The target is a peptidase S3 domain-containing protein from Salinirubellus.

Target sequence: MSSRALVAYERPDGRYDTHEARGELLGSRITTRTPFGGRDRPVEPVPTERGVDRAALAARVAFGRHEALVLVAPDYDTRTFVALPFGVPDAASGTGALVESHGPGDESWLRGWVGGFRGALAEASARGLDAGEASDLLRAEAAGFEREGRTVLRPGGS

Starting minibinder sequence: MSKKEKARKKIEKLAKILEKIKKYYLKALEKYLKVNKDDKEAKEYFKGGLESIDRLAKAIIKLFKKQIKKAEKEEKK

Computed backbone of the complex, before any changes:
Amino acid sequence: MSSRALVAYERPDGRYDTHEARGELLGSRITTRTPFGGRDRPVEPVPTERGVDRAALAARVAFGRHEALVLVAPDYDTRTFVALPFGVPDAASGTGALVESHGPGDESWLRGWVGGFRGALAEASARGLDAGEASDLLRAEAAGFEREGRTVLRPGGS
Amino acid sequence: MSKKEKARKKIEKLAKILEKIKKYYLKALEKYLKVNKDDKEAKEYFKGGLESIDRLAKAIIKLFKKQIKKAEKEEKK
């Protein structure tokens, strides 16, 4: 199963229309000439929800299902946020954070980081780290990314 | 078995498994780059994964050091 993402297109009024999408590194594929990512149409043209406030976008991400949130400005400048789920053992069992990446290399690095951290955490959990401790470590890493200067979005806040 | 001893045994077990995961991850990266040296996105993906394992190791050590310190204070009471 390929990666899934939520892609949000900014309207002139500053609200967003959300679309389901498949694939990684979508920011470079979404352009004025290819508004839904070109051939293969990785972004579904029919929105799932219209008129979503910017502050509510993080809450629309389904952790465990979506691996990224992509914001598309009216000029088709894009911002990509990689999902960091807090749910343990199942990503869908909890909330998460969205950590901004800067370009395709950085997005790949963050995706690898999330996969590596959560994969190793699963091994640690099998050896005595409880689910609450594991979830707290994930929350702490999100705060760490923010202290390092990355934008981090959380459900219920900007 | 005391809380202090349990925490130290957890650290030892986790350090061993994380070191093994790092070694396998480095070997996998070396094998992949041998054949795919121009795949920059995959290189970044593997690099991120390796760095995340180092981050987890540090975070676990910090967590269990706090648990050991708390147990020592409770023994003094």

All structures and binding effects are predictions drawn from modelled interfaces, and none has been measured.

The predicted effect of Ser52Met, Arg55Lys and Phe64His on binding, judged against the starting design, is a reduction. On the binder's second helix, Ser52 hydrogen bonds to the backbone of target Trp113 and Phe117, which methionine cannot do in the same way. Lys55 keeps the salt bridge to target Glu141 but loses arginine's contact with both aromatic residues, and position 64 gives up a marginal contact. The starting design remains the running best.

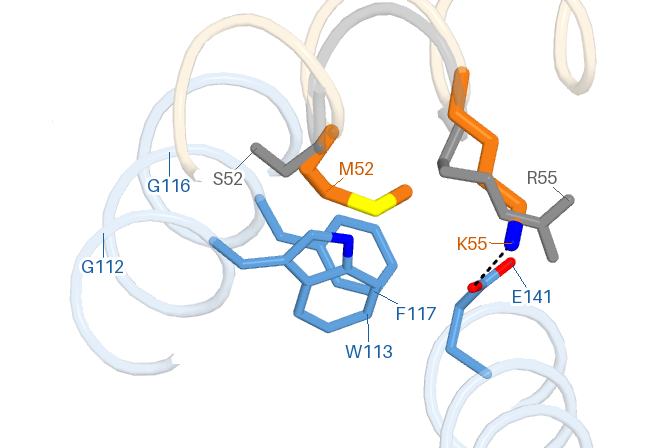
Ser52Met and Arg55Lys near target Trp113, Phe117 and Glu141, with old side chains in gray, new ones in orange and target residues in blue. Throughout, dashed lines are the polar contacts of just the one model drawn; some don't hold up in repeat predictions, and the text doesn't count them.

Binding-wise, the Gly49Ala/Gln67Lys mutant is predicted to be improved. Ala49 keeps the backbone hydrogen bond to target Gly112 and rests its methyl group against that residue, where the lack of a side chain leaves the target helix exposed. Lys67 turns a hydrogen bond with target Glu133 into a salt bridge. Either could account for the gain, and both are carried forward.

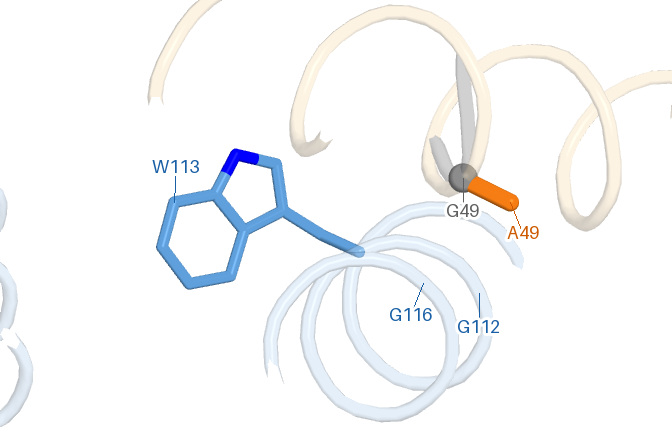
Gly49Ala beside target Gly112, Trp113 and Gly116.

Within the binder, the Glu44Met and Ser52Gly changes do not appreciably alter its predicted affinity. Met44 still lies against target Gly105 and Trp109 but leaves Ser108. Gly52 gives up the serine hydrogen bonds, while binder Ile53 gains contact with target Gly116, perhaps in compensation. Neither replacement is kept.

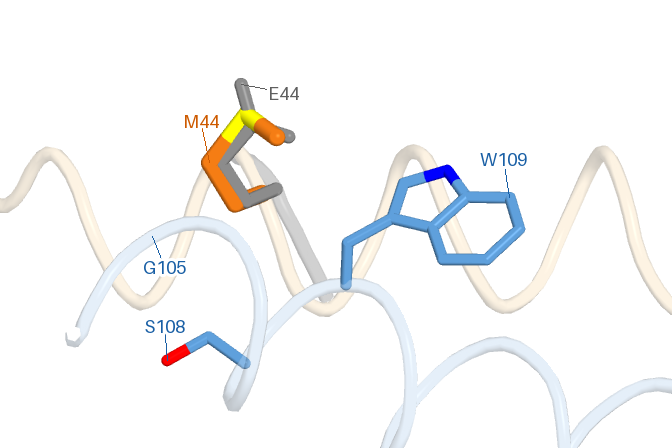
Glu44Met beside target Gly105, Ser108 and Trp109.

For Leu18Tyr, Ser52Asp and Ile53Leu, the computed call is far worse. The mutant cannot be placed reliably on the target, so its contacts are unknown. Aspartate would put a charge against target Trp113 and Phe117, which is plausibly costly, although the replacements near target Ala120 at positions 18 and 53 may also contribute.

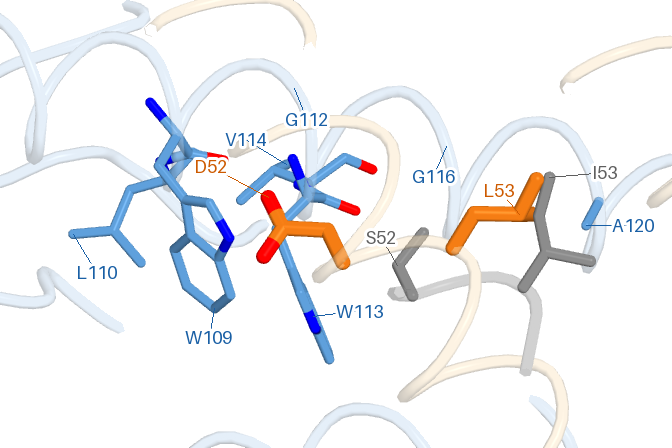
Ser52Asp and Ile53Leu, overlaid on the earlier pose, near target Trp113, Gly116 and Ala120.

Engineered into the running best, Lys10Gln, Ala59Asp and Ile60Leu tighten predicted binding. On the first helix, Gln10 hydrogen bonds to the backbone of target Arg127, whereas the lysine only grazes Gly128 in the running best. Leu60 makes hydrophobic contact with target Leu129. Asp59 meets target Leu137 but also brings its negative charge close to Glu141, so it need not be helpful in itself. This mutant becomes the running best.

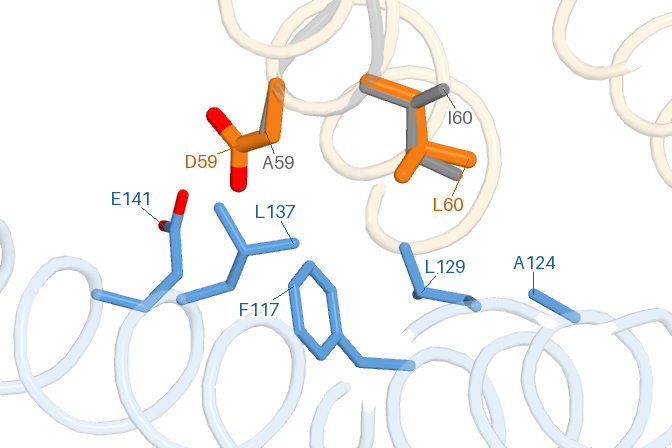
Ala59Asp and Ile60Leu near target Leu129, Leu137 and Glu141.

The effect of Glu51Asp, Ser52Gly and Arg55Lys on modelled binding is neutral. Asp51 retains the hydrogen bond to target Trp109, and this time Lys55 holds both the aromatic contacts and the Glu141 salt bridge. The serine hydrogen bonds disappear, but binder Gly48 gains a backbone hydrogen bond to target Trp113, suggesting that the helices can settle closer. The running best stands.

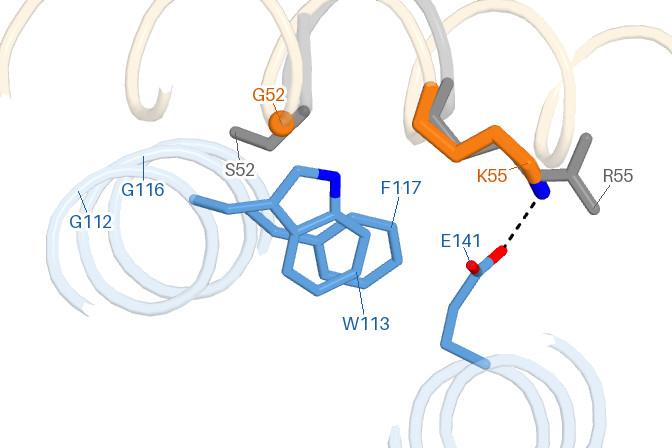
Arg55Lys and Ser52Gly near target Trp113, Phe117 and Glu141.

The Glu44Met/Tyr45Phe mutant is essentially unchanged in predicted binding and is not adopted. Phe45 covers target Arg111 and Gly112 as tyrosine does, which suggests that the ring supplies the contact and the hydroxyl is dispensable here. Met44 again trades a charged side chain for a nonpolar one beside target Trp109 with no evident benefit.

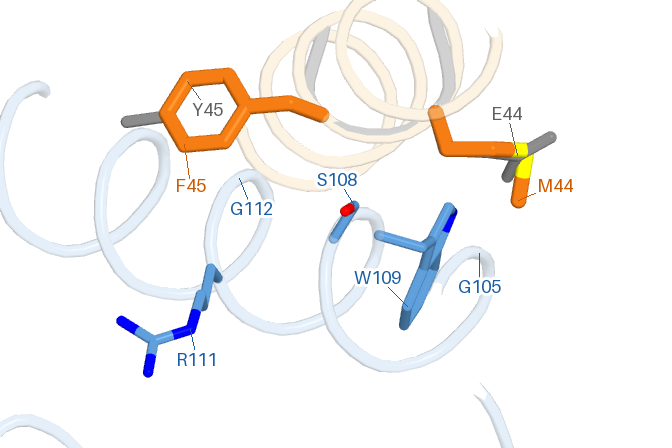
Tyr45Phe and Glu44Met near target Gly105, Trp109, Arg111 and Gly112.

Together, Tyr45Phe and Ser52Gly leave the binder's computed affinity about where it is. The ring at position 45 keeps its partners. As the serine contacts fade, binder Leu18 and Ile53 meet target Ala120, and Ile53 also reaches Gly116, so new packing may offset the lost hydrogen bonds. Neither replacement is retained.

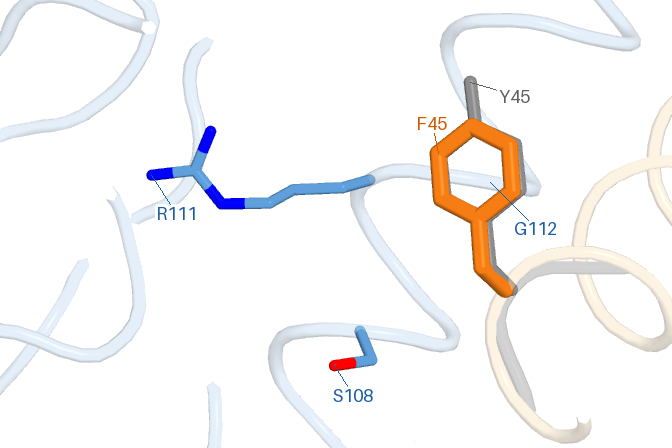
Tyr45Phe beside target Ser108, Arg111 and Gly112.

For Glu41Ala, Tyr45Phe and Glu51Asp, the predicted call is no difference. Ala41 largely withdraws from target Ser108 and binder Ala49 loses its packing against Gly112, while Phe45 and Asp51 reproduce the contacts of the residues they replace. The Glu41 contact therefore appears to matter little, and the running best is unchanged.

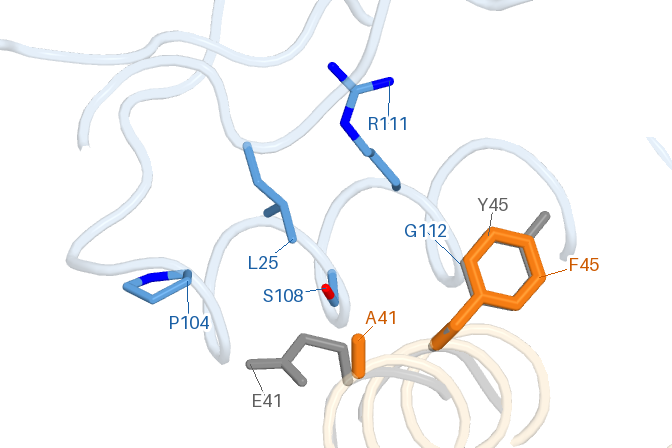
Tyr45Phe and Glu41Ala near target Ser108, Arg111 and Gly112.

Introduced into the running best, Leu56Tyr and Leu63Phe greatly loosen predicted binding. Leu56 sits in a hydrophobic patch formed by target Phe117, Ala120 and Leu121, and tyrosine extends this contact to Ala124. However, binder Leu14 loses Ala124, Phe63 shifts from target Glu133 to Ala131, and the Lys67 salt bridge breaks. The larger rings seem to displace this end of the interface, and the mutant is discarded.

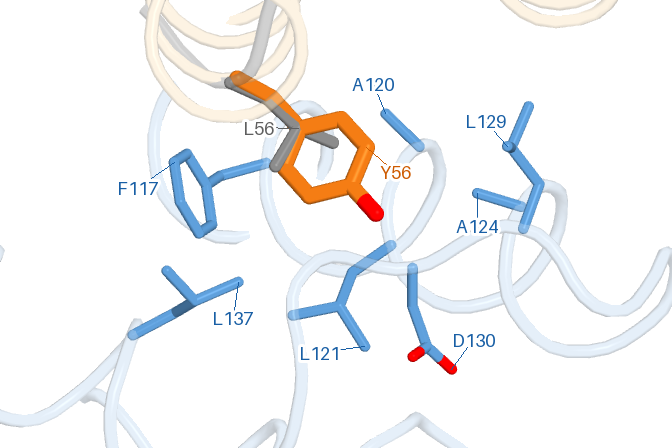
Leu56Tyr among target Phe117, Ala120, Leu121 and Ala124.

The predicted effect of Tyr45Phe and Arg55Lys, relative to the running best, is a large reduction, and the model finds no dependable binding arrangement. Both replacements are conservative and each appears in an earlier neutral mutant, so the known contacts do not explain the result. The pair is not kept.

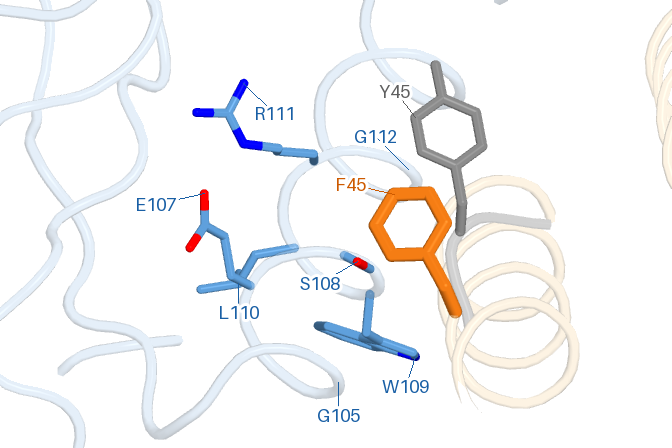
Tyr45Phe, overlaid on the earlier pose, near target Ser108, Arg111 and Gly112.

In modelled binding, the Leu14Phe/Leu56Phe/Asp59His mutant is impaired. Both phenylalanines reach additional target residues, and His59 replaces the charge repulsion at target Glu141 with a hydrogen bond. Yet binder Arg55 loses target Trp113 and Leu60 loses Leu129. The added bulk may disturb the existing fit more than the new contacts repay, and the running best stays.

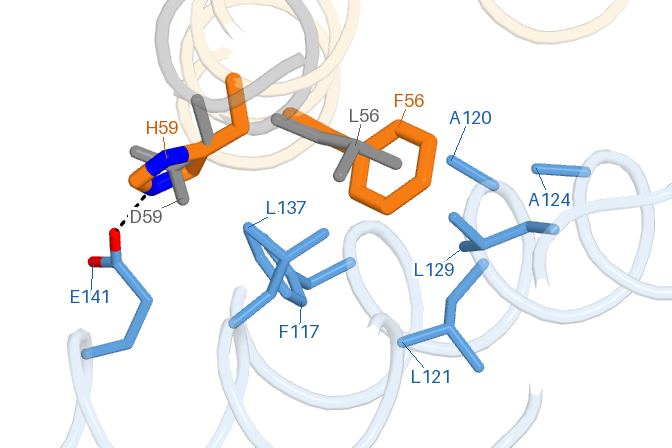
Leu56Phe and Asp59His near target Phe117, Leu121, Leu137 and Glu141.

The Glu44Met, Tyr45Phe and Ile53Val changes do not noticeably alter the binder's expected affinity. Met44 and Phe45 behave as before, and Val53, like isoleucine, only brushes target Gly116 and Ala120. Such light contact would explain why a smaller branched side chain is tolerated. None is carried forward.

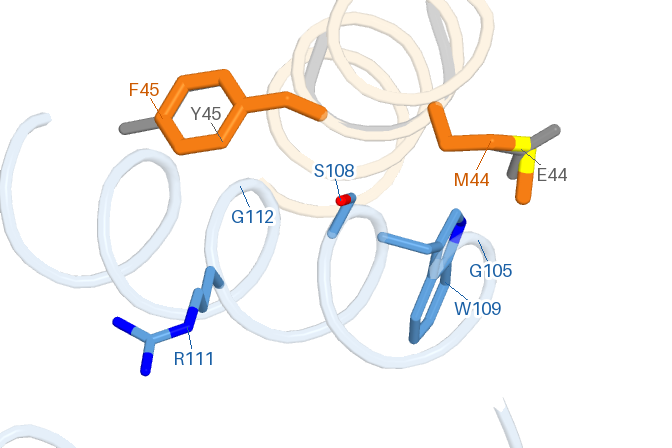
Tyr45Phe and Glu44Met beside target Ser108, Trp109 and Arg111.

For Ile21Tyr, Ser52Phe and Asp59Arg, the computed call is far worse. Tyr21 leaves target Glu123, and Arg59 forms a salt bridge with Glu141 but approaches the like-charged Arg147. Phe52 spreads across the target helix from Trp113 to Ala120 without serine's hydrogen bonds, and those from binder Ala49 to target Gly112 and binder Glu51 to target Trp109 also vanish. The ring may wedge the helices apart, though its effect is not isolated. The mutant is set aside.

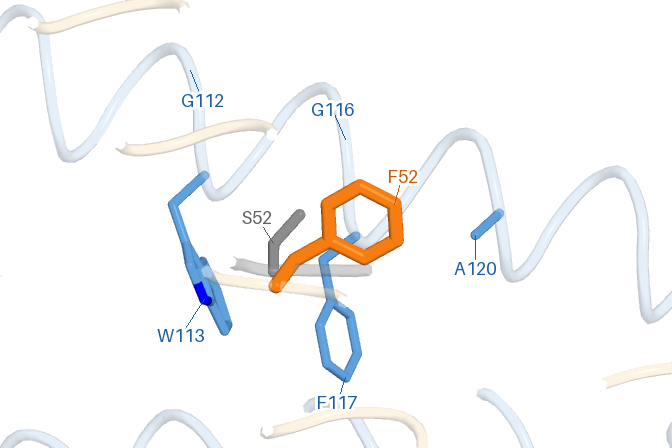
Ser52Phe against target Trp113, Gly116, Phe117 and Ala120.

Built into the running best, Gly48Trp and Leu56Met sharply weaken predicted binding, leaving no trustworthy model of the complex. Gly48 lies just off target Trp109, Gly112 and Trp113, where an indole ring probably has no room. Methionine may also fill the hydrophobic patch less well than Leu56. Neither is adopted.

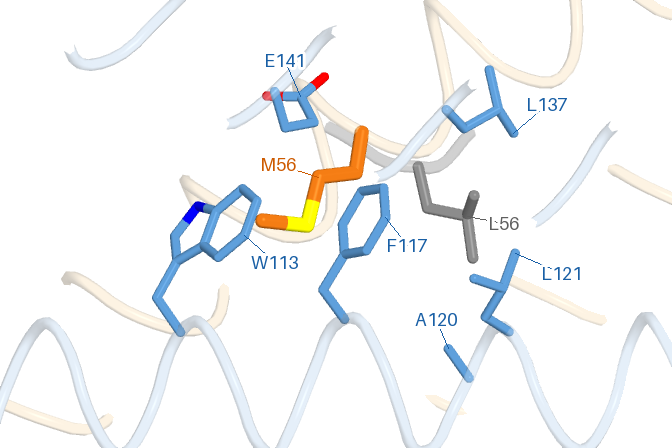
Leu56Met, overlaid on the earlier pose, near target Phe117, Ala120 and Leu121.

The effect of Tyr45Asp and Gly48Ala on predicted binding is a large reduction, again with the binder's placement uncertain. Aspartate removes the ring that covers target Arg111 and Gly112, and its chance of pairing with the arginine evidently does not rescue the mutant. Even a methyl group at position 48 may crowd the target helix, but the two effects cannot be separated.

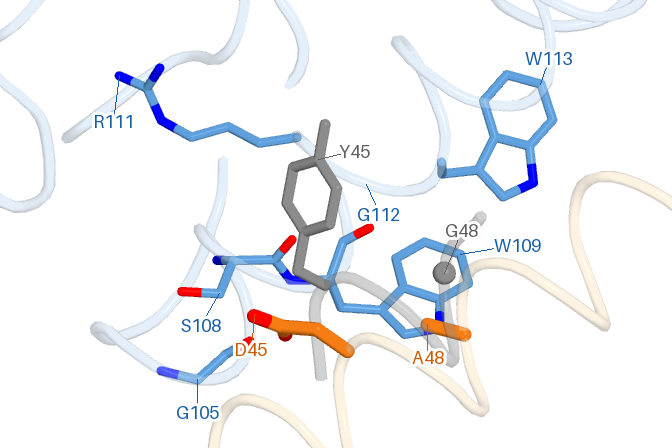
Tyr45Asp and Gly48Ala, overlaid on the earlier pose, near target Trp109, Arg111, Gly112 and Trp113.

The best design overall carries Lys10Gln, Gly49Ala, Ala59Asp, Ile60Leu and Gln67Lys. It is predicted to bind far better than the starting design, and its interface is modelled with confidence.

Final sequence: MSKKEKARKQIEKLAKILEKIKKYYLKALEKYLKVNKDDKEAKEYFKGALESIDRLAKDLIKLFKKKIKKAEKEEKK

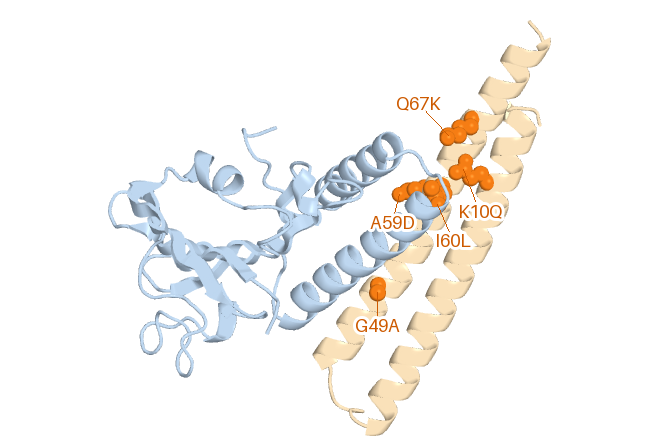
The final complex, with the target in pale blue, the binder in pale orange and side chains that differ from the start as orange spheres.

The predictions favor a binder whose second helix lies close against the glycine-rich target helix, with small residues where the two meet: glycine at binder position 48, alanine at 49, and serine or glycine at 52. Around these, they favor an aromatic ring at 45 over target Arg111 and Gly112, glutamate or aspartate at 51 to hydrogen bond with Trp109, and leucine at 56 in the patch formed by Phe117, Ala120 and Leu121. Arginine is the safer choice at 55, where it spans the aromatic residues and Glu141, since lysine gives mixed results.

Toward the other end of the interface, the favored design has Leu60 against target Leu129, Lys67 paired with Glu133 and Gln10 bonded to the Arg127 backbone, while Leu14, Ile17 and Ile21 add packing from the first helix. Asp59 accompanies an improvement, but its own value is unresolved, and positions 41 and 44 appear tolerant. The predictions argue against enlarging position 48, putting bulk or charge at 52, placing aspartate at 45, and exchanging the interface leucines for aromatic residues, although each of these is seen only alongside other replacements. On this target, extra contacts from larger side chains repeatedly come with the loss of existing ones and weaker predicted binding.